Mutating a minibinder against poly(A) polymerase

The target is poly(A) polymerase from Eubacteriales, possibly a single domain of it.

Target sequence: MKLKSSLDLERFFTAVRHCQGKVTFETEEGDSLNLKSALCLFVFTAASRDNFAHLSGKVVCQLPEDERLLAPFAEADG

Starting binder: SPDEEELAESLREGLEVLAETDDEARIMAAFDRIYEAERRVAPDIVDEENYRQRRRLLLRILRRRAAAQ

Co-folded model of the target and the binder:
Amino acid sequence: MKLKSSLDLERFFTAVRHCQGKVTFETEEGDSLNLKSALCLFVFTAASRDNFAHLSGKVVCQLPEDERLLAPFAEADG
Amino acid sequence: SPDEEELAESLREGLEVLAETDDEARIMAAFDRIYEAERRVAPDIVDEENYRQRRRLLLRILRRRAAAQ
């Protein structure tokens, strides 16, 4: 799922922590960031400072049911 | 636990550094402190290979941002 360009990071990562399964950010350059890791959260936050101008990708839930928790942060019909 | 508290504090302080500055050295030092704390809490998901890959990615992000300014 593609994330909204305006993102409340604190609420987003809180929602990720409530996901039952693995949640990754899969970049267009082939990186995979585990969003439950503090290191990846830091890297993701650094990328968010310019609205992801230099990091493009999608959020992927291992468990499809977790997508409901992240739906508020998703771009519509992305 | 004391290790979890240290990780939370290191992350909080690192996020403050990101909010305050674009200084690569300060940001990379904050990244390293988070790594050292997280490897104690979650050694199964954070190892030296993950560290090197994420460090390289972070440097790429910072340097592309700096070049665009």
């Amino acid at each position: 799922m593609k994330l909204k360009s305006s993102l409340d990071l604190e609420r987003f990562f809180t929602a990720v922590r409530h996901c039952q399964g693995k949640v990754t950010f899969e970049t267009e350059e082939g990186d995979s960031l585990n969003l439950k890791s503090a290191l990846c959260l830091f890297v993701f936050t650094a990328a968010s400072r310019d609205n992801f101008a230099h990091l493009s990708g999608k959020v992927v839930c291992q468990l499809p049911e977790d997508e409901r928790l992240l739906a508020p942060f998703a771009e519509a019909d992305g | 636990s004391p290790d979890e508290e240290e990780l939370a504090e290191s992350l909080r302080e690192g996020l403050e550094v990101l909010a305050e500055t674009d200084d690569e050295a300060r940001i990379m030092a904050a990244f390293d402190r988070i790594y050292e704390a997280e490897r104690r809490v979650a050694p199964d998901i954070v190892d030296e290979e993950n560290y090197r890959q994420r460090r390289r990615l972070l440097l790429r992000i910072l340097r592309r941002r700096a070049a665009a300014q």

All structures and binding changes described here are computed predictions, not laboratory measurements.

The first mutant carries I27V in binder helix 2 and L57S in helix 3. I27 touches target F42, while L57 nestles against target D31, L33, V43 and L55. The predicted call is greatly reduced binding, so the starting design remains the running best. V27 still reaches target F42, but S57 has no steady partner, probably being too small and polar for this largely hydrophobic patch.

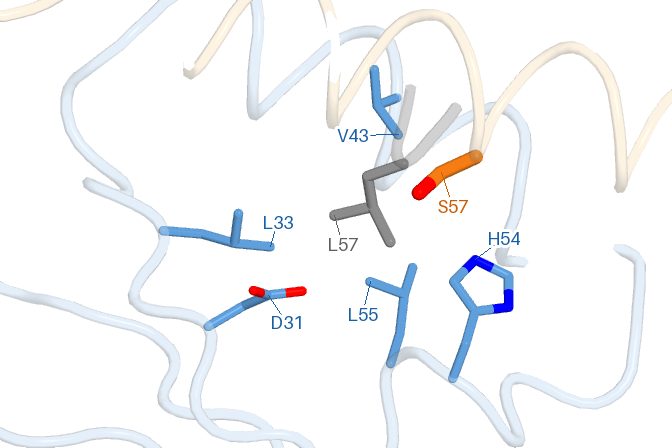
L57S near target L33, V43 and L55, with the old side chain gray, the new one orange and target residues blue. These views use one predicted model apiece and draw its polar contacts as dashes; a bond that most other predictions lack is treated as absent in the text.

R60I and R64H replace helix 3 arginines that form salt bridges with target E29 and, for R60, target D31. Next to the running best, this mutant is predicted to bind worse and is dropped. I60 loses contact, and H64 keeps only target H54. The missing charge pairs at one or both positions may be responsible.

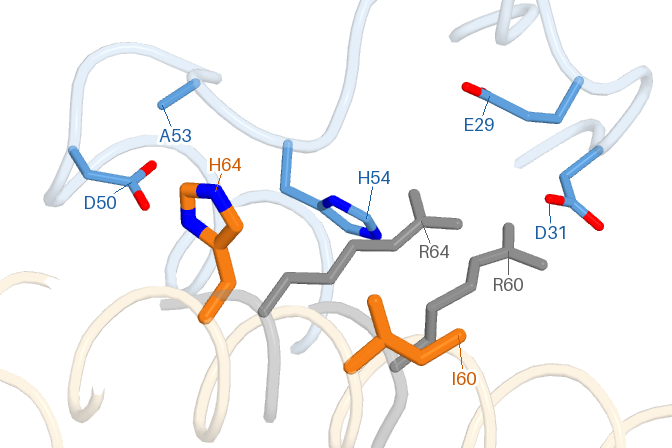
R64H and R60I near target E29, D31 and H54.

Q53R changes a helix 3 residue with no steady contact, and R64A trims the arginine touching target E29 and H54. With these, the binder may well bind more avidly, by prediction, and it becomes the running best. A64 still touches target H54, whose backbone gains a hydrogen bond from binder R60, while binder R54 takes over the bridge to target D31. The salt bridge from position 64 appears dispensable.

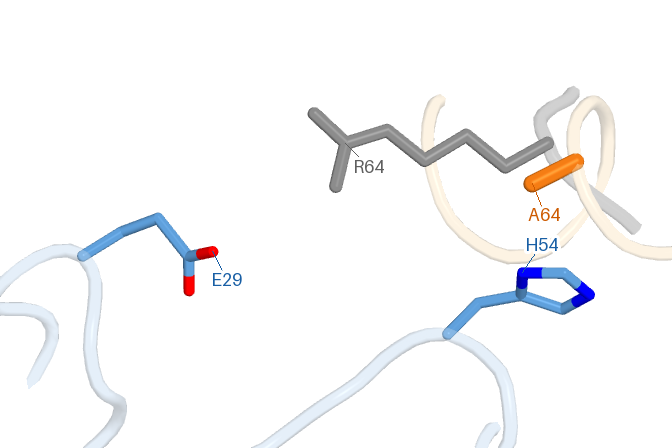
R64A near target E29 and H54.

L15M and L18Y in helix 1 come with I27A and F31T in helix 2. L15 touches target L41 and T45, and the others surround target F42. The predicted call is much weaker binding, and none is kept. A27 only grazes target F42, and T31 loses target L39 and V43, suggesting that the hydrophobic cover has become too thin.

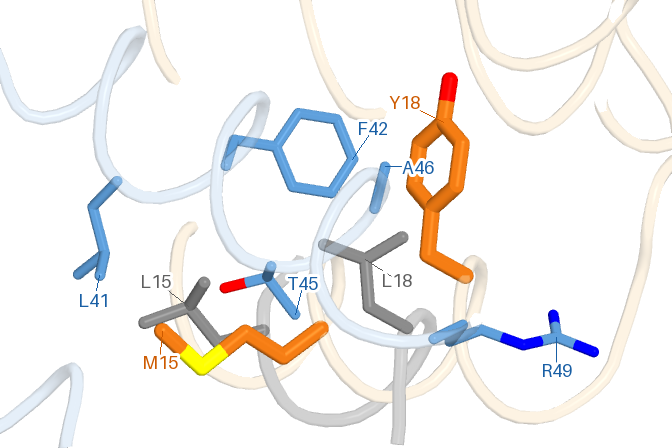
L18Y and L15M near target L41, F42 and T45.

Next come I27Y, E38Y, L57N and R65Y. E38, in helix 2, hydrogen-bonds to target S37 and the backbone of target A38 and L39; the others touch target F42, the L55 patch and R49, respectively. Against the running best, predicted binding is far worse, and the mutant is discarded. It cannot be placed reliably on the target, so contacts offer no explanation.

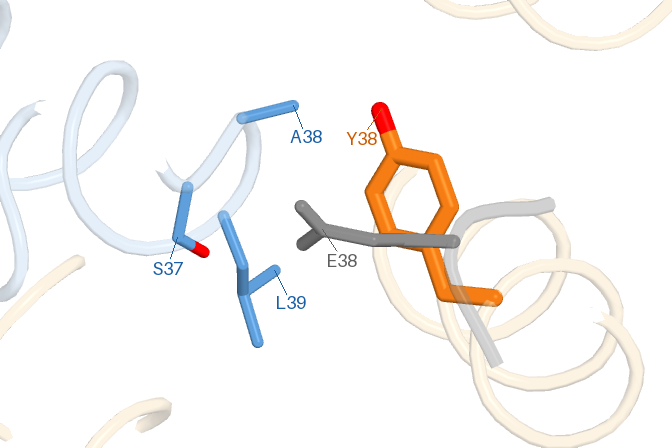
E38Y laid onto the earlier design's pose, near target S37, A38 and L39.

I27Y and L57H again alter the residues facing target F42 and the L55 patch. With this pair, the binder is expected to bind far less avidly, so neither is kept. Y27 trades target F42 for a hydrogen bond to target R49, and H57 retains only target V43. These polar rings probably fit less snugly than the aliphatic originals.

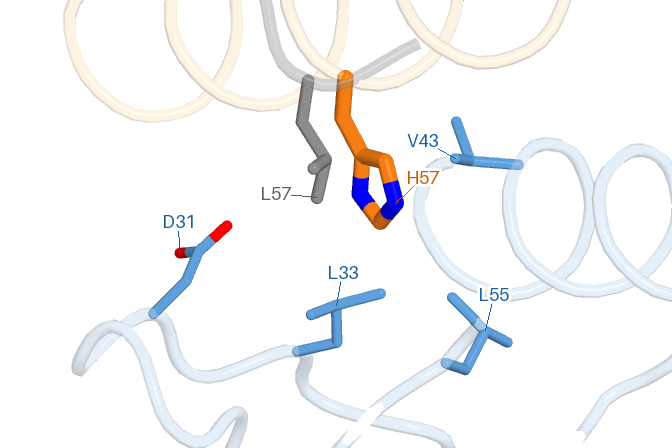
L57H near target L33, V43 and L55.

L15Q replaces the leucine on target L41 and T45, and I61A shortens a helix 3 residue on target A47 and L55. The predicted call is a large loss, leaving the running best unchanged. Q15 only brushes the target, A61 keeps just target A47, and binder L57 loses target V43 and L55. I61 may therefore support its neighbor's packing as well as its own.

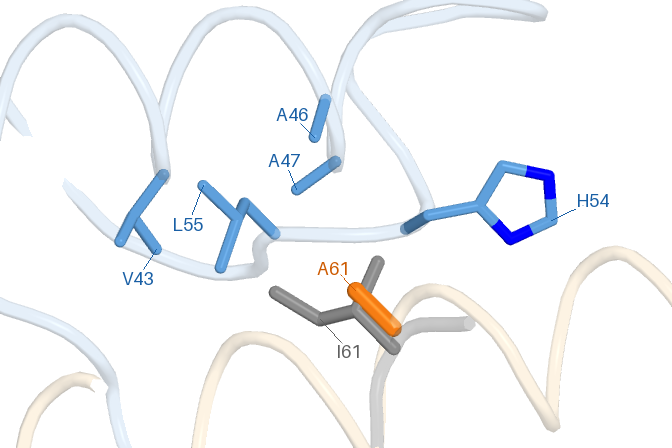
I61A near target V43, A47 and L55.

A19L in helix 1 and E36R in helix 2 change residues without steady target contacts. This mutant and the running best are predicted to bind about equally well, and it is not adopted. Neither new side chain engages the target, which likely explains the result.

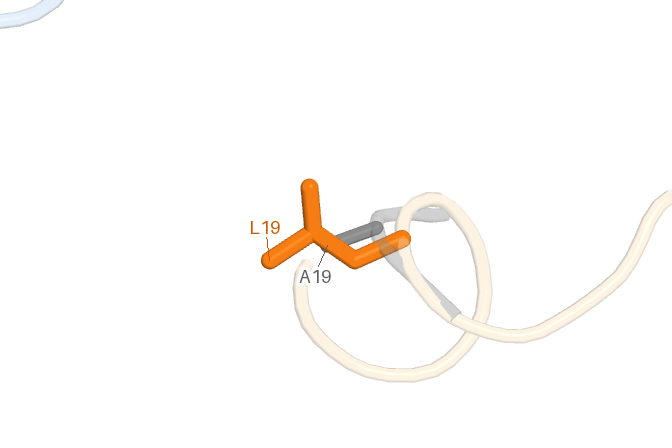
A19L, with no target residue close enough to draw.

F31L alters the ring lying on target L39, F42 and V43, and L58Y a helix 3 leucine on target F42. With both, the binder is expected to hold much less tightly, and they are dropped. L31 loses target V43, Y58 shifts from target F42 to V43, and binder E38 loses its hydrogen bond to target S37. The bulkier tyrosine may disturb the fit.

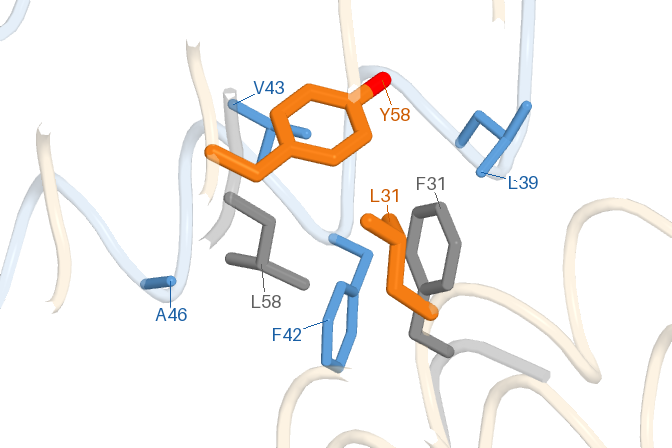
F31L and L58Y near target L39, F42 and V43.

G14F, I34N, Y35M and L58F span all three helices. G14 grazes target F42, while the others together cover target A38, L39 and F42. The predicted call is sharply reduced binding, and the set is rejected. No trustworthy pose emerges, so crowding by F14 or burial of polar N34 is only conjecture.

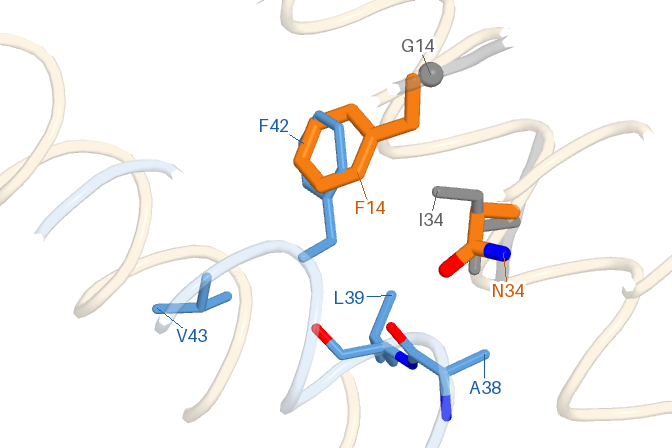
I34N and G14F laid onto the earlier design's pose, near target A38, L39 and F42.

L15Q, V17L and L18A in helix 1 accompany R54N in helix 3. L15 and L18 share target T45, V17 has no steady partner, and R54 bridges to target D31 while touching target L33, L39 and C40. Next to the running best, this mutant is predicted to bind better, and all four mutations carry forward. Q15 hydrogen-bonds to target T45, A18 keeps target F42 and A46, L17 stays free, and N54 rests on target L39 and V43. Glutamine plausibly suits the threonine hydroxyl, though no mutation is isolated. Its presence here also points to I61A as the likelier cause of the earlier loss.

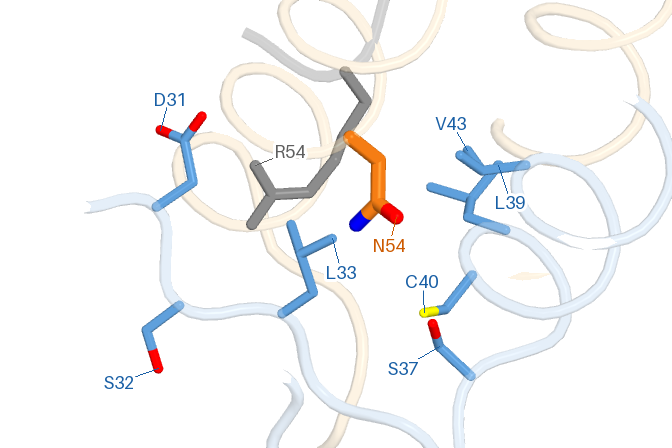
R54N near target D31, L39, C40 and V43.

Q15M, A18L, F31H and N54S change residues that together touch target L39, F42, V43, T45 and A46. With them, the binder may well bind much as before, the prediction suggests, so the running best stands. M15 swaps a hydrogen bond for wider packing, L18 adds target T45, H31 keeps target L39 and F42, and S54 touches target L33 and L39. Gains and losses may cancel.

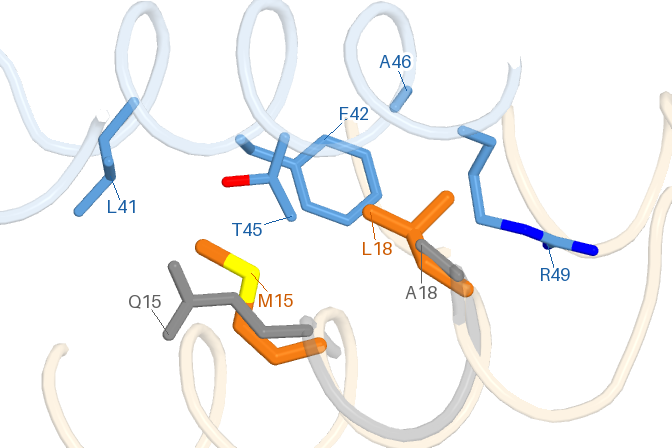
A18L and Q15M near target L41, F42 and T45.

The next mutant combines A19L, V46A, R65K and A66K. A19's backbone bonds to target R49, and loop residue V46 grazes target S37 and L39. In helix 3, R65 contacts target A46, R49 and D50, while A66 is free. The predicted call is enhanced binding, making this the running best. L19 now lies on target T45, K65 touches target D50 and H54, and binder A46 and K66 have no steady contacts. Binder E38 and N50 gain hydrogen bonds to target S37. L19, previously idle, may use room opened by L18A, though its share is uncertain.

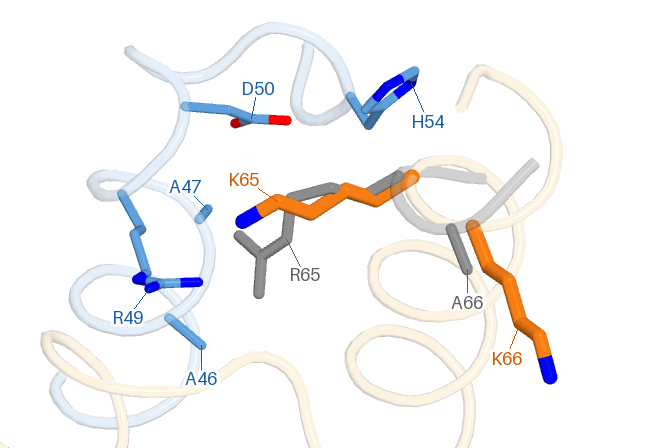
R65K and A66K near target R49, D50 and H54.

A18Q joins helix 3 mutations Y51D, N54Y and I61H. A18 touches target F42 and A46, Y51 and N54 border target L39, and I61 covers target A47, H54 and L55. Compared with the running best, predicted binding is far worse, and nothing is kept. Q18, Y54 and H61 all hydrogen-bond to the target backbone, but D51 is unengaged, H61 leaves target L55, and binder L19 leaves target T45. The new bonds apparently cannot repay the lost packing.

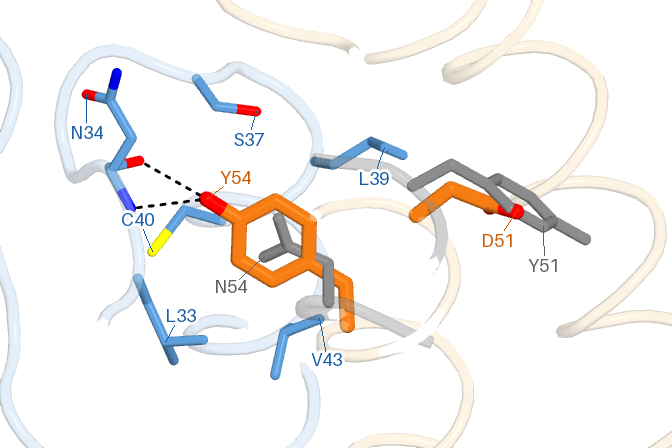
N54Y and Y51D near target L33, N34, L39 and C40.

F31L returns with R53Q. F31 touches target L39 and F42, and R53 bonds to the backbone of target S32. With this pair, the binder is expected to bind about as before, and neither is adopted. Both replacements preserve those contacts. This casts suspicion on L58Y in the earlier pairing, although the background has since changed.

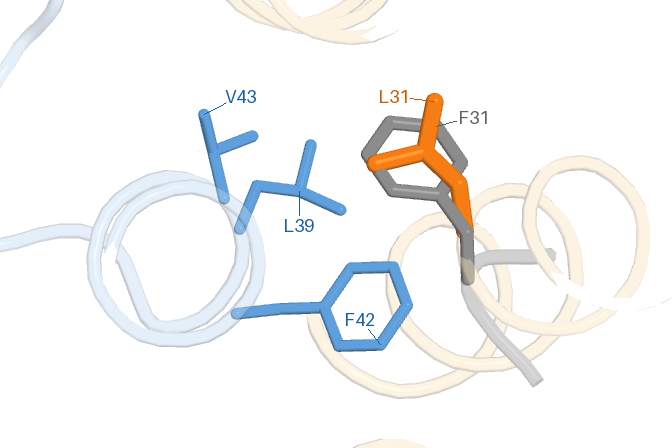
F31L near target L39, F42 and V43.

D22Q neutralizes a loop residue paired with target R49, and A68Y enlarges a helix 3 residue grazing target H54. The predicted call is reduced binding, so both are dropped. Y68 settles against target H54, but Q22 scarcely reaches target R49. The lost salt bridge is the likely cost.

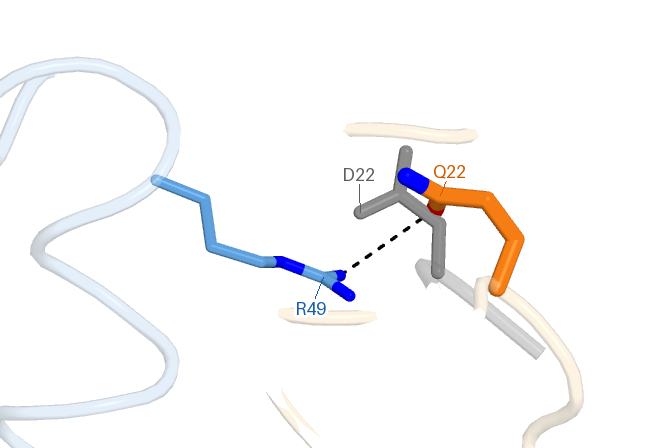
D22Q near target R49.

Q15N, I27T, F31W and I61R alter residues on target T45 (Q15), target F42 (I27 and F31) and target A47, H54 and L55 (I61). Next to the running best, this mutant is predicted to bind far worse and is discarded. N15, T27 and W31 keep their partners, while R61 abandons target H54 and L55 and bridges to target D50, close to target R49. Lost hydrophobic packing and charge repulsion may both contribute.

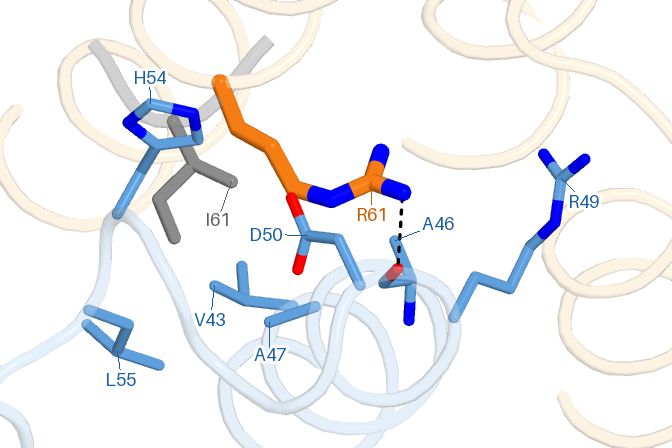
I61R near target R49, D50, H54 and L55.

The best design overall carries L15Q, V17L, L18A, A19L, V46A, Q53R, R54N, R64A, R65K and A66K, and is predicted to bind far better than the start, with a confidently modelled interface.

Final binder: SPDEEELAESLREGQELALETDDEARIMAAFDRIYEAERRVAPDIADEENYRRNRRLLLRILRAKKAAQ

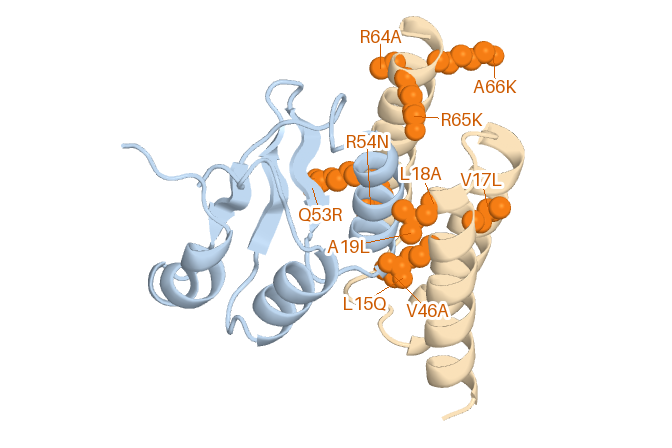
The final complex, with the target pale blue, the binder pale orange and side chains that differ from the start as orange spheres.

The predictions favor a binder that covers two hydrophobic areas. Binder I27, A30, F31, I34 and L58 enclose target F42 and its neighbors, while binder L57 and I61 cover target L33, V43, A47 and L55. Sizable aliphatic side chains look best at 27, 57 and 61: every mutant making them smaller, polar or charged fares far worse, though always alongside other mutations. Position 31 is more forgiving, accepting leucine or histidine in some backgrounds.

Around this core, the predictions favor an acid at binder 22 for target R49, E38 for target S37, and R60 for target E29 and D31. Binder Q15, A18 and L19 suit the surface around target T45, and arginine is unnecessary at 54, 64 and 65. Large aromatics at 14, 38 and 58 appear only in mutants with heavy predicted losses. Above all, the predictions disfavor giving up hydrophobic packing to gain a hydrogen bond or salt bridge.